# Design review: a nanobody against a bacterial Roadblock/LAMTOR2 protein

The target is a bacterial Roadblock/LAMTOR2 domain-containing protein, and the sequence used may be a single domain of it. The site combines an exposed β-strand with the face of a neighbouring helix.

Target sequence: MFQAVLKEVVENTEGGIATLLMDFEGIPVDSYSKPGAAFDITTIGAEFSVVLKSIQRAAEMLDAGNAAEIAIQAEKVTTLIRVVNNSYFVAFSMTPDANIGKARYLLRTKVPVLLKELA

Starting nanobody (VHH): EVQLVESGGGLVQPGGSLRLSCAASGFTFSDHLMSWVRQAPGKGLEWVAVILPNSGRADYVDSVKGRFTISRDNAKKSLYLQMNSLRAEDTAVYYCARIVVDFEERIFDIQVRGQGTLVTVSS

Predicted structure:
């Protein structure tokens, strides 16, 4: 069930590469990668949990409330990290020329579906 | 156009020190959180440190606490990373990043724009 949602996010985003559902301790739940993807998103997934924890601490320092989402925009890849609940997040990697606004919307509409499957 | 240009990398022995610099342009530097991230060959990006725009309050990944110090000079639009007691595991390309915050939606956008500066820690 997670696989279908994770696949839909990647396949409906021009430039989508891979998605990963993971807990905050860095343990993967499920993932989807487009055929021919150059990397396994689960291999680097633990780094995403560290970034998320660090940004939550920065959010505290700003008195901004908990971060709901992180975007990491790099030369060769963009990754969105969306908090699903207190225990899980989704990472979504895409090419840097992808439409990040549409990608955010798509990912955000799928969070409720993921929450149902995790309950 | 946002530009971030990293410098100061090099080859250093374990226990050595380096000071990285990042020259920023194309945005109001003093309004933004700034960060150092790094990438070892064949690995993902690892967040290293973040510094707030106005106070110099900072936070670090546990592996570098006590060894690295992030700082900024808003007048010079510059970000720095003082790296002491360097270890082999610190070998990576280091990038400076701008963090743009949407407070209403609570989105933190980490923008890595430069080519980075290579730090190699080797005997």
């Amino acid at each position: 069930m997670f696989q279908a949602v994770l696949k839909e996010v990647v396949e409906n985003t021009e430039g989508g590469i891979a998605t990963l559902l993971m807990d905050f301790e860095g343990i993967p739940v499920d993932s989807y990668s487009k055929p021919g993807a150059a990397f396994d998103i689960t291999t680097i997934g633990a780094e995403f949990s560290v970034v998320l924890k660090s940004i939550q601490r920065a959010a505290e320092m700003l008195d901004a409330g908990n971060a709901a989402e992180i975007a990491i925009q790099a030369e060769k890849v963009t990754t969105l990290i969306r908090v699903v609940n207190n225990s899980y997040f989704v990472a979504f990697s895409m090419t840097p020329d992808a439409n990040i606004g549409k990608a955010r919307y798509l990912l955000r509409t799928k969070v409720p579906v993921l929450l149902k499957e995790l309950a | 156009e946002v530009q971030l240009v990293e410098s100061g990398g090099g080859l250093v022995q374990p226990g050595g020190s380096l000071r990285l610099s990042c020259a920023a342009s194309g945005f109001t530097f003093s309004d933004h959180l700034m960060s150092w991230v790094r990438q070892a060959p064949g690995k993902g990006l690892e967040w290293v440190a973040v510094i707030l725009p106005n106070s110099g309050r900072a936070d670090y990944v546990d592996s570098v606490k006590g060894r690295f110090t992030i700082s900024r000079d808003n007048a010079k639009k510059s970000l720095y990373l003082q790296m002491n007691s360097l270890r082999a595991e610190d070998t990576a390309v280091y990038y400076c990043a701008r963090i743009v915050v949407d407070f209403e939606e609570r989105i933190f956008d980490i923008q890595v724009r430069g080519q980075g500066t290579l730090v190699t820690v080797s005997s």

All structures and binding outcomes here are computed, not measured, and may be mistaken. Numbering is sequential along each chain and follows no antibody scheme.

At the start, the binder's CDR3 pairs backbone to backbone with the target strand, from Ala68 to Gln73. CDR1, CDR2 and the framework meet the target helix between Ser54 and Leu62. Each step is made from, and compared with, the best design so far, called the reference.

## Between the strand and the helix

Step 1 is Phe108Tyr in CDR3, where the phenylalanine lies among target Ile55, Ala59, Leu62 and Ala67. Computed binding goes up, and the variant becomes the reference. The tyrosine keeps the backbone pairing and all those neighbours except Leu62, while binder Tyr60 loses a backbone hydrogen bond to target Arg57. The added hydroxyl has no evident partner, so the contacts do not explain the gain.

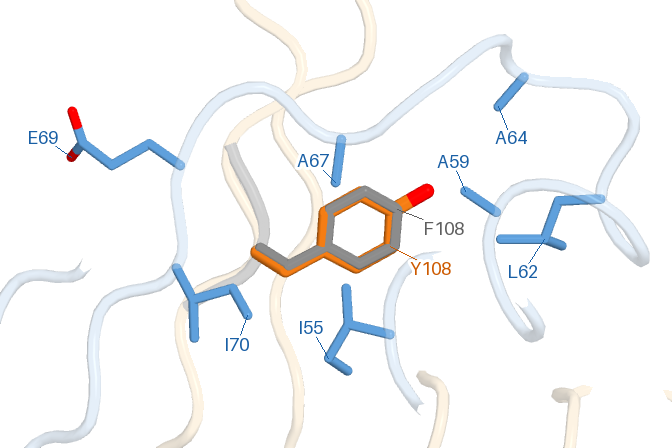
Phe108Tyr near target Ile55, Ala59, Leu62 and Ala67, with the old side chain gray, the new one orange and target residues blue. Here and below, any dashes link polar atoms that lie close in one sampled model; the text goes by what most predictions agree on, which may be fewer bonds.

Step 2, Leu33Arg/Leu52Ile, changes a CDR1 leucine that touches target Leu62 and a CDR2 leucine that touches Met61 and Leu62. By the model, the variant is far less likely to bind, and it is dropped. No reliable complex emerges. A charge beside this nonpolar patch is a plausible cause, but the isoleucine's different branching could also contribute.

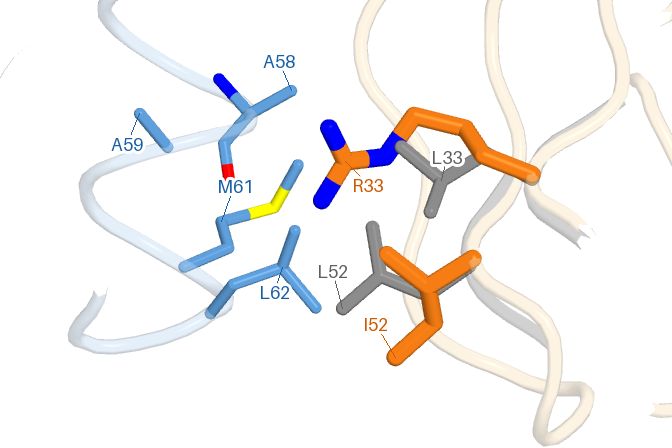
Leu33Arg/Leu52Ile laid onto the earlier design's pose, beside target Ala58, Met61 and Leu62.

## Along the strand

In step 3, Ile107Asp replaces a side chain resting against target Glu69 and Arg104. Computed binding falls sharply, so isoleucine stays. The variant cannot be placed on the target with confidence. Lost nonpolar surface and repulsion from Glu69 may outweigh any attraction to Arg104.

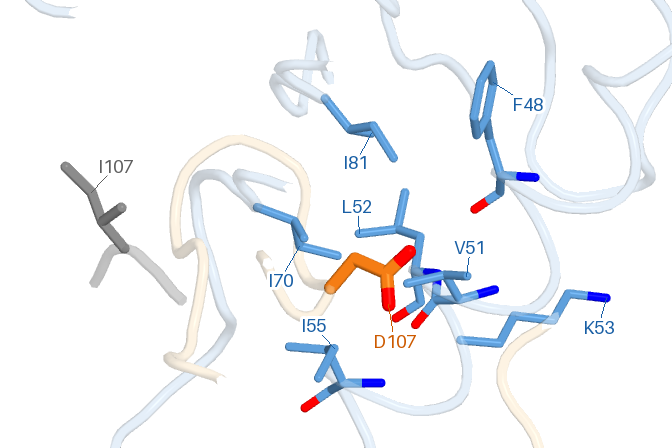
Ile107Asp overlaid on the earlier design's pose, with target Phe48, Val51, Ile55 and Ile70 among the residues drawn.

Step 4 is Val112Tyr. The valine pairs its backbone with target Gln73 and touches Ala74. The variant comes out behind in the prediction and is set aside. Tyrosine keeps those contacts and also leans on Gln73, as binder Gln111 now does. The contacts give no clear reason, though the ring may be too bulky for this end of the strand.

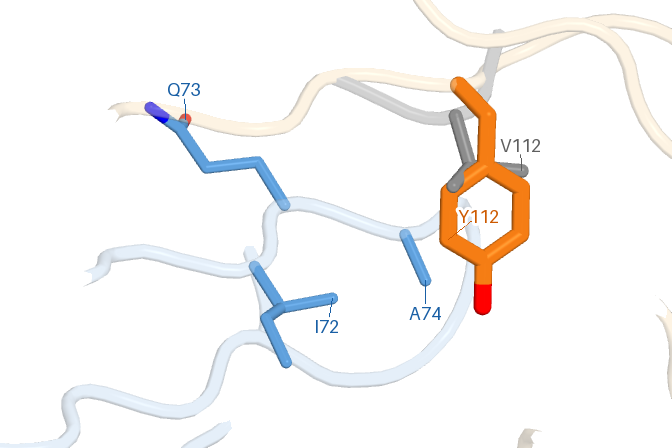
Val112Tyr beside target Ile72, Gln73 and Ala74.

## The end of the helix

Step 5, Phe103Tyr, alters a CDR3 ring that sits against target Leu62 and Ala64. This design is predicted to bind better and takes over as the reference. The new ring has the same neighbours, and binder Arg57 loses its hydrogen bond to the backbone of target Met61. A hydroxyl may suit a partly exposed position, but no new contact accounts for the gain.

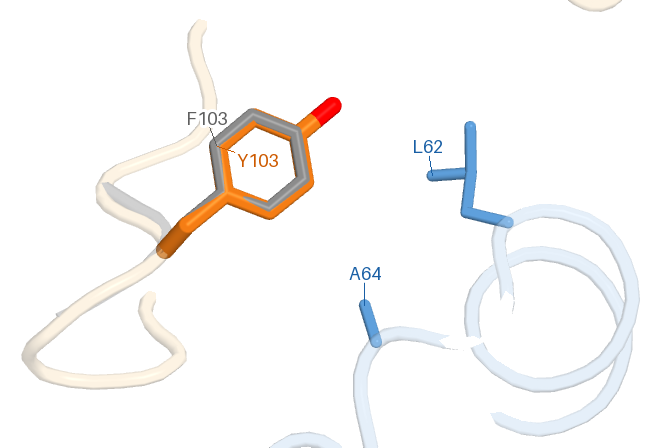
Phe103Tyr next to target Leu62 and Ala64.

## The middle of the paired strand

Step 6 is Asp109Asn/Gln111Tyr. The aspartate touches target Ala71 and hydrogen-bonds to Gln73, which the binder's glutamine only grazes. The pair comes out ahead in the prediction, and both substitutions are carried forward. Asn109 makes only light contact with target Ala71, Gln73 and Arg104, while Tyr111 lies against Gln73. The ring's packing may more than repay the lost hydrogen bond, but neither substitution is tested alone.

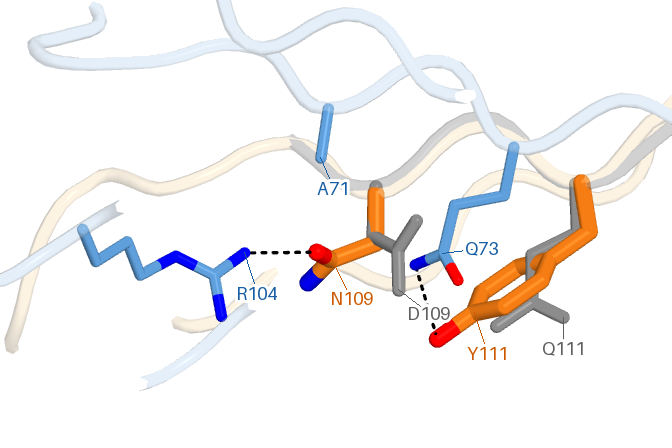
Asp109Asn/Gln111Tyr with target Ala71, Gln73 and Arg104.

Step 7, Tyr108Phe/Asn109Pro, changes the ring beside target Ile55, Ala59 and Ala67 together with that loosely engaged asparagine. The combination is predicted to be strongly deleterious and is not kept. Phe108 retains the tyrosine's contacts and Pro109 brushes target Ala71 and Gln73, but binder Trp47 loses a hydrogen bond to target Ser54. Proline generally fits β-strands poorly and may strain this one.

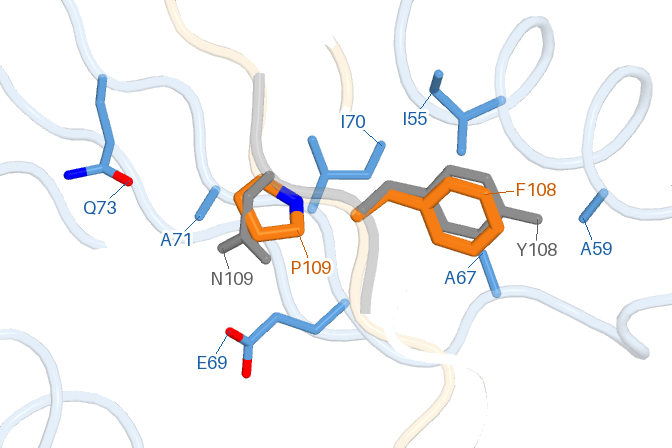
Tyr108Phe/Asn109Pro among target Ile55, Ala59, Ala67, Ala71 and Gln73.

Step 8 makes Tyr108Phe alone, in the same pocket of target Ile55, Ala59 and Ala67. Computed binding goes down, and tyrosine remains. Phenylalanine regains target Leu62, yet the result agrees with step 1. The loss is smaller than in step 7, which suggests that the proline does harm of its own.

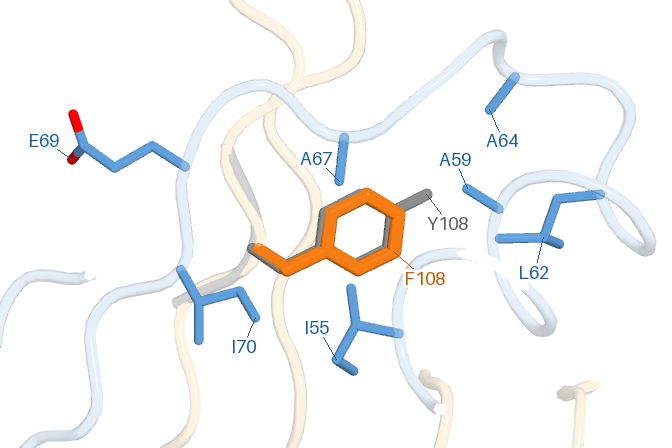
Tyr108Phe surrounded by target Ile55, Ala59, Leu62 and Ala67.

In step 9, Ile110Asn replaces a side chain nestled against target Ile55, Ile70 and Ile72. The variant is predicted to bind far worse and is discarded. Asparagine keeps the strand pairing and adds a hydrogen bond to the backbone of target Ala71, but loses contact with the isoleucines. The Trp47 bond to target Ser54 also goes, and binder Lys65 nears the like-charged target Arg57. A polar bond apparently cannot replace hydrophobic packing here.

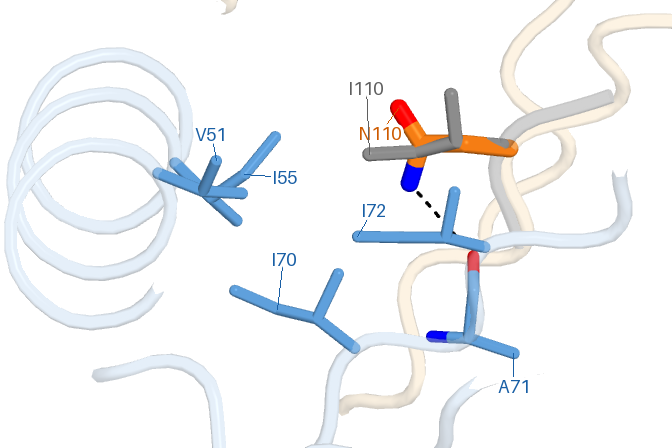
Ile110Asn facing target Ile55, Ile70, Ala71 and Ile72.

## The flanks of the CDR3 contact

Step 10 is Tyr103Leu/Tyr111Ser, whose rings touch target Ala64 and Gln73, respectively. The design falls far behind in the prediction, so both tyrosines stay. The smaller side chains scarcely reach those partners, and framework residues Glu46 and Trp47 lose contacts with target Glu47, Val51 and Ser54. The rings may help seat the whole binder, though their shares cannot be separated.

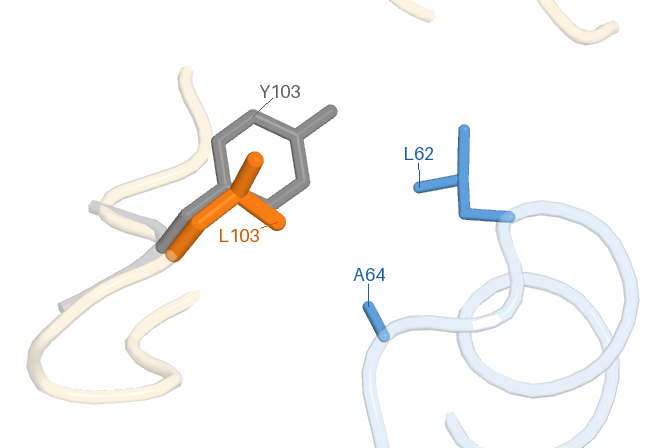
Tyr103Leu beside target Leu62 and Ala64.

Step 11, Val112Ser, returns to the valine that pairs with target Gln73 and touches Ala74. The model makes binding much less likely, and the reference stands. Serine loses both the backbone pairing and the Ala74 contact, and the framework's hold on target Glu47 and Ser54 loosens. Together with step 4, this suggests a need for a compact, nonpolar residue that favors strands.

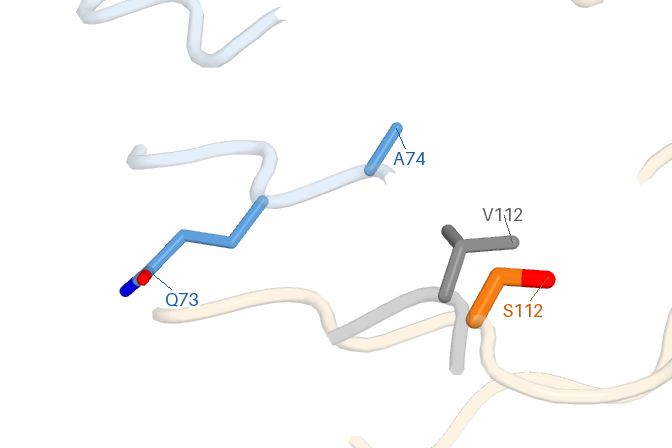
Val112Ser near target Gln73 and Ala74.

## Around the start of the strand

Step 12 is Ile107Thr, at the residue lying against target Glu69 and Arg104. It is predicted to be neutral, and the reference keeps isoleucine. Threonine holds the Glu69 contact and gives up Arg104. Unlike the aspartate of step 3, it is uncharged and β-branched, which may be all this position needs.

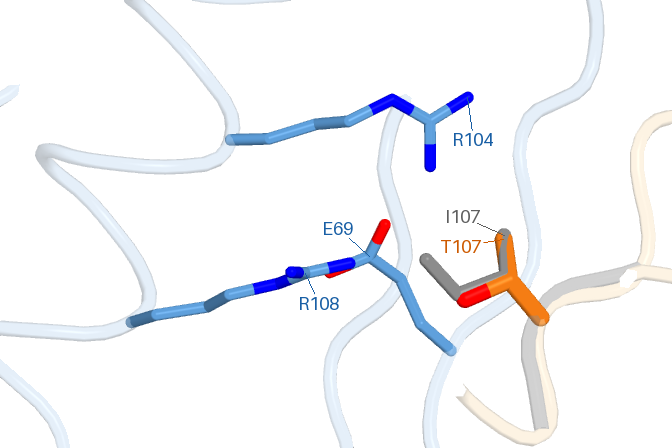
Ile107Thr with target Glu69, Arg104 and Arg108.

In step 13, Tyr108Trp enlarges the ring that meets target Ile55, Ala59 and Ala67. Computed binding is about unchanged, so tyrosine is retained. Tryptophan keeps the backbone pairing and also reaches target Ala58 and Leu62. The pocket seems to accept a larger aromatic without rewarding the extra contact.

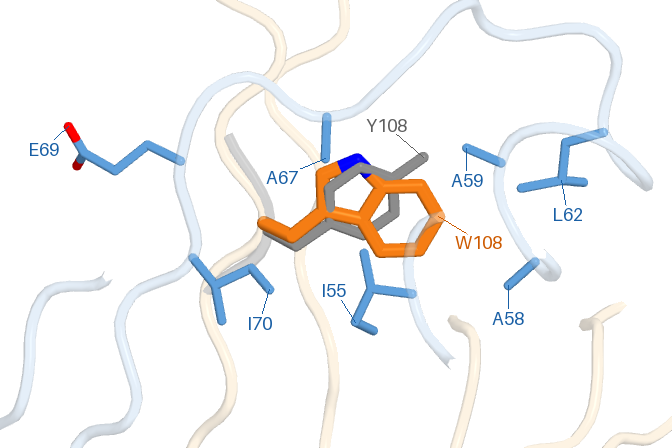
Tyr108Trp among target Ile55, Ala58, Ala59, Leu62 and Ala67.

Step 14, Glu105Gly, concerns a glutamate that forms a salt bridge with target Arg108. The variant is predicted to bind worse and is not adopted. Glycine merely skims target Ala68. The missing charge pair is the likely cost, perhaps along with a more flexible loop.

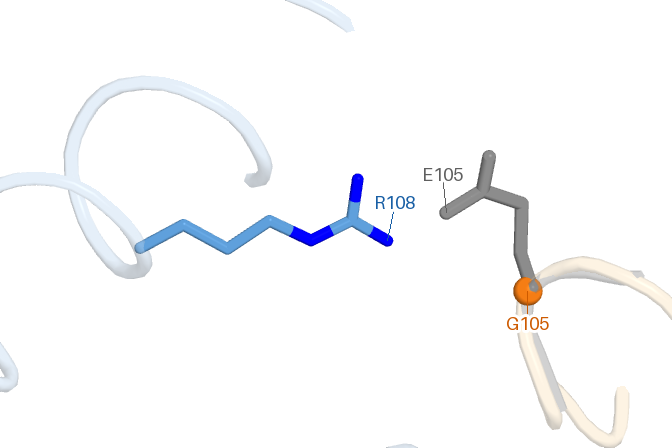
Glu105Gly and target Arg108.

## The helix face

Step 15 is Leu52Asp/Tyr103Arg. The leucine covers target Ala58, Met61 and Leu62, and the tyrosine touches Ala64. Computed binding drops steeply, and neither substitution is kept. Asp52 hardly meets target Met61 and Leu62, and Arg103 only grazes Leu62 through Ala64. Framework contacts with target Glu47 and Ser54 are lost, and binder Lys65 approaches target Arg57. As in step 2, charge probably suits this nonpolar patch poorly, although neither substitution is isolated.

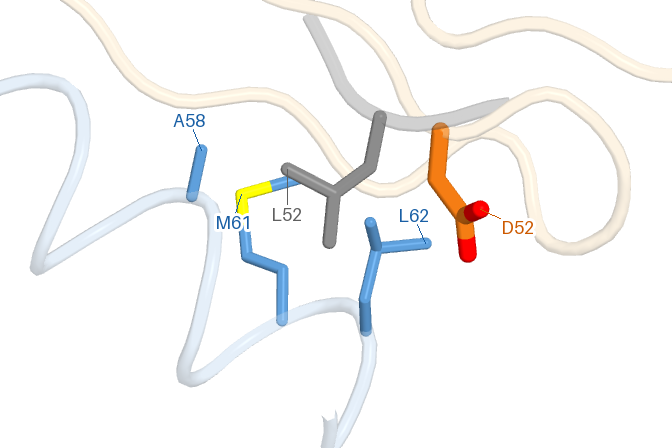
Leu52Asp against target Ala58, Met61 and Leu62.

Step 16, Asp59Asn, changes a CDR2 aspartate that forms a salt bridge with target Arg57 and a hydrogen bond with Ser54. The substitution is predicted to be deleterious, so aspartate stays. Asparagine still touches target Arg57 but makes neither polar interaction. Binder Trp47 also loses its bond to Ser54, and binder Lys65 moves near that arginine. Since the two side chains are similar in shape, the negative charge probably matters.

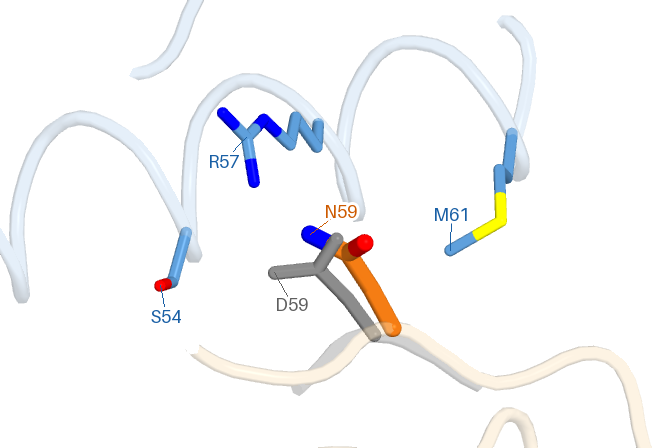
Asp59Asn with target Ser54, Arg57 and Met61.

## The whole interface

The best design is the one from step 6, carrying Phe103Tyr/Phe108Tyr/Asp109Asn/Gln111Tyr. It is predicted to bind far better than the start, and its interface is modelled with confidence.

Final sequence: EVQLVESGGGLVQPGGSLRLSCAASGFTFSDHLMSWVRQAPGKGLEWVAVILPNSGRADYVDSVKGRFTISRDNAKKSLYLQMNSLRAEDTAVYYCARIVVDYEERIYNIYVRGQGTLVTVSS

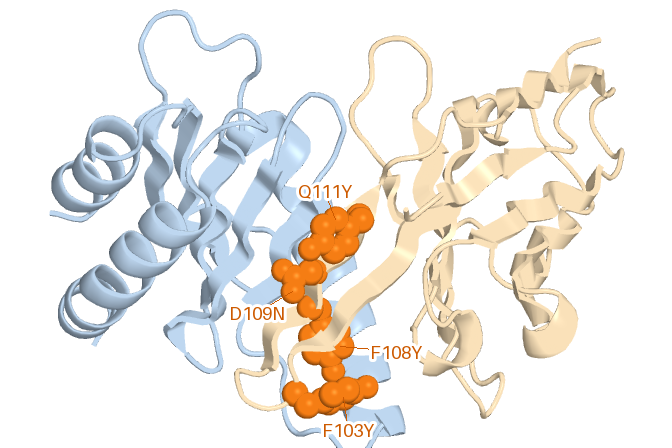
The final complex, with the target pale blue, the binder pale orange and the side chains that differ from the start as orange spheres.

The predictions favor a CDR3 that pairs with the target strand and fills the nonpolar groove beside it. Binder position 108 does best with tyrosine or tryptophan, 110 with a hydrophobic residue such as isoleucine, and 112 with a compact valine. Tyrosine is preferred to phenylalanine at 103, and Tyr111 is favored in combination with Asn109. Position 107 accepts isoleucine or threonine.

Around this core, the predictions favor keeping binder Leu33 and Leu52 over the target's Met61 and Leu62 patch, with acidic residues at binder 59 and 105 facing target Arg57 and Arg108. They disfavor aspartate at binder 107, asparagine at 110, and serine or tyrosine at 112. On the evidence of paired substitutions, proline at 109 and charges over the nonpolar helix patch are also best avoided.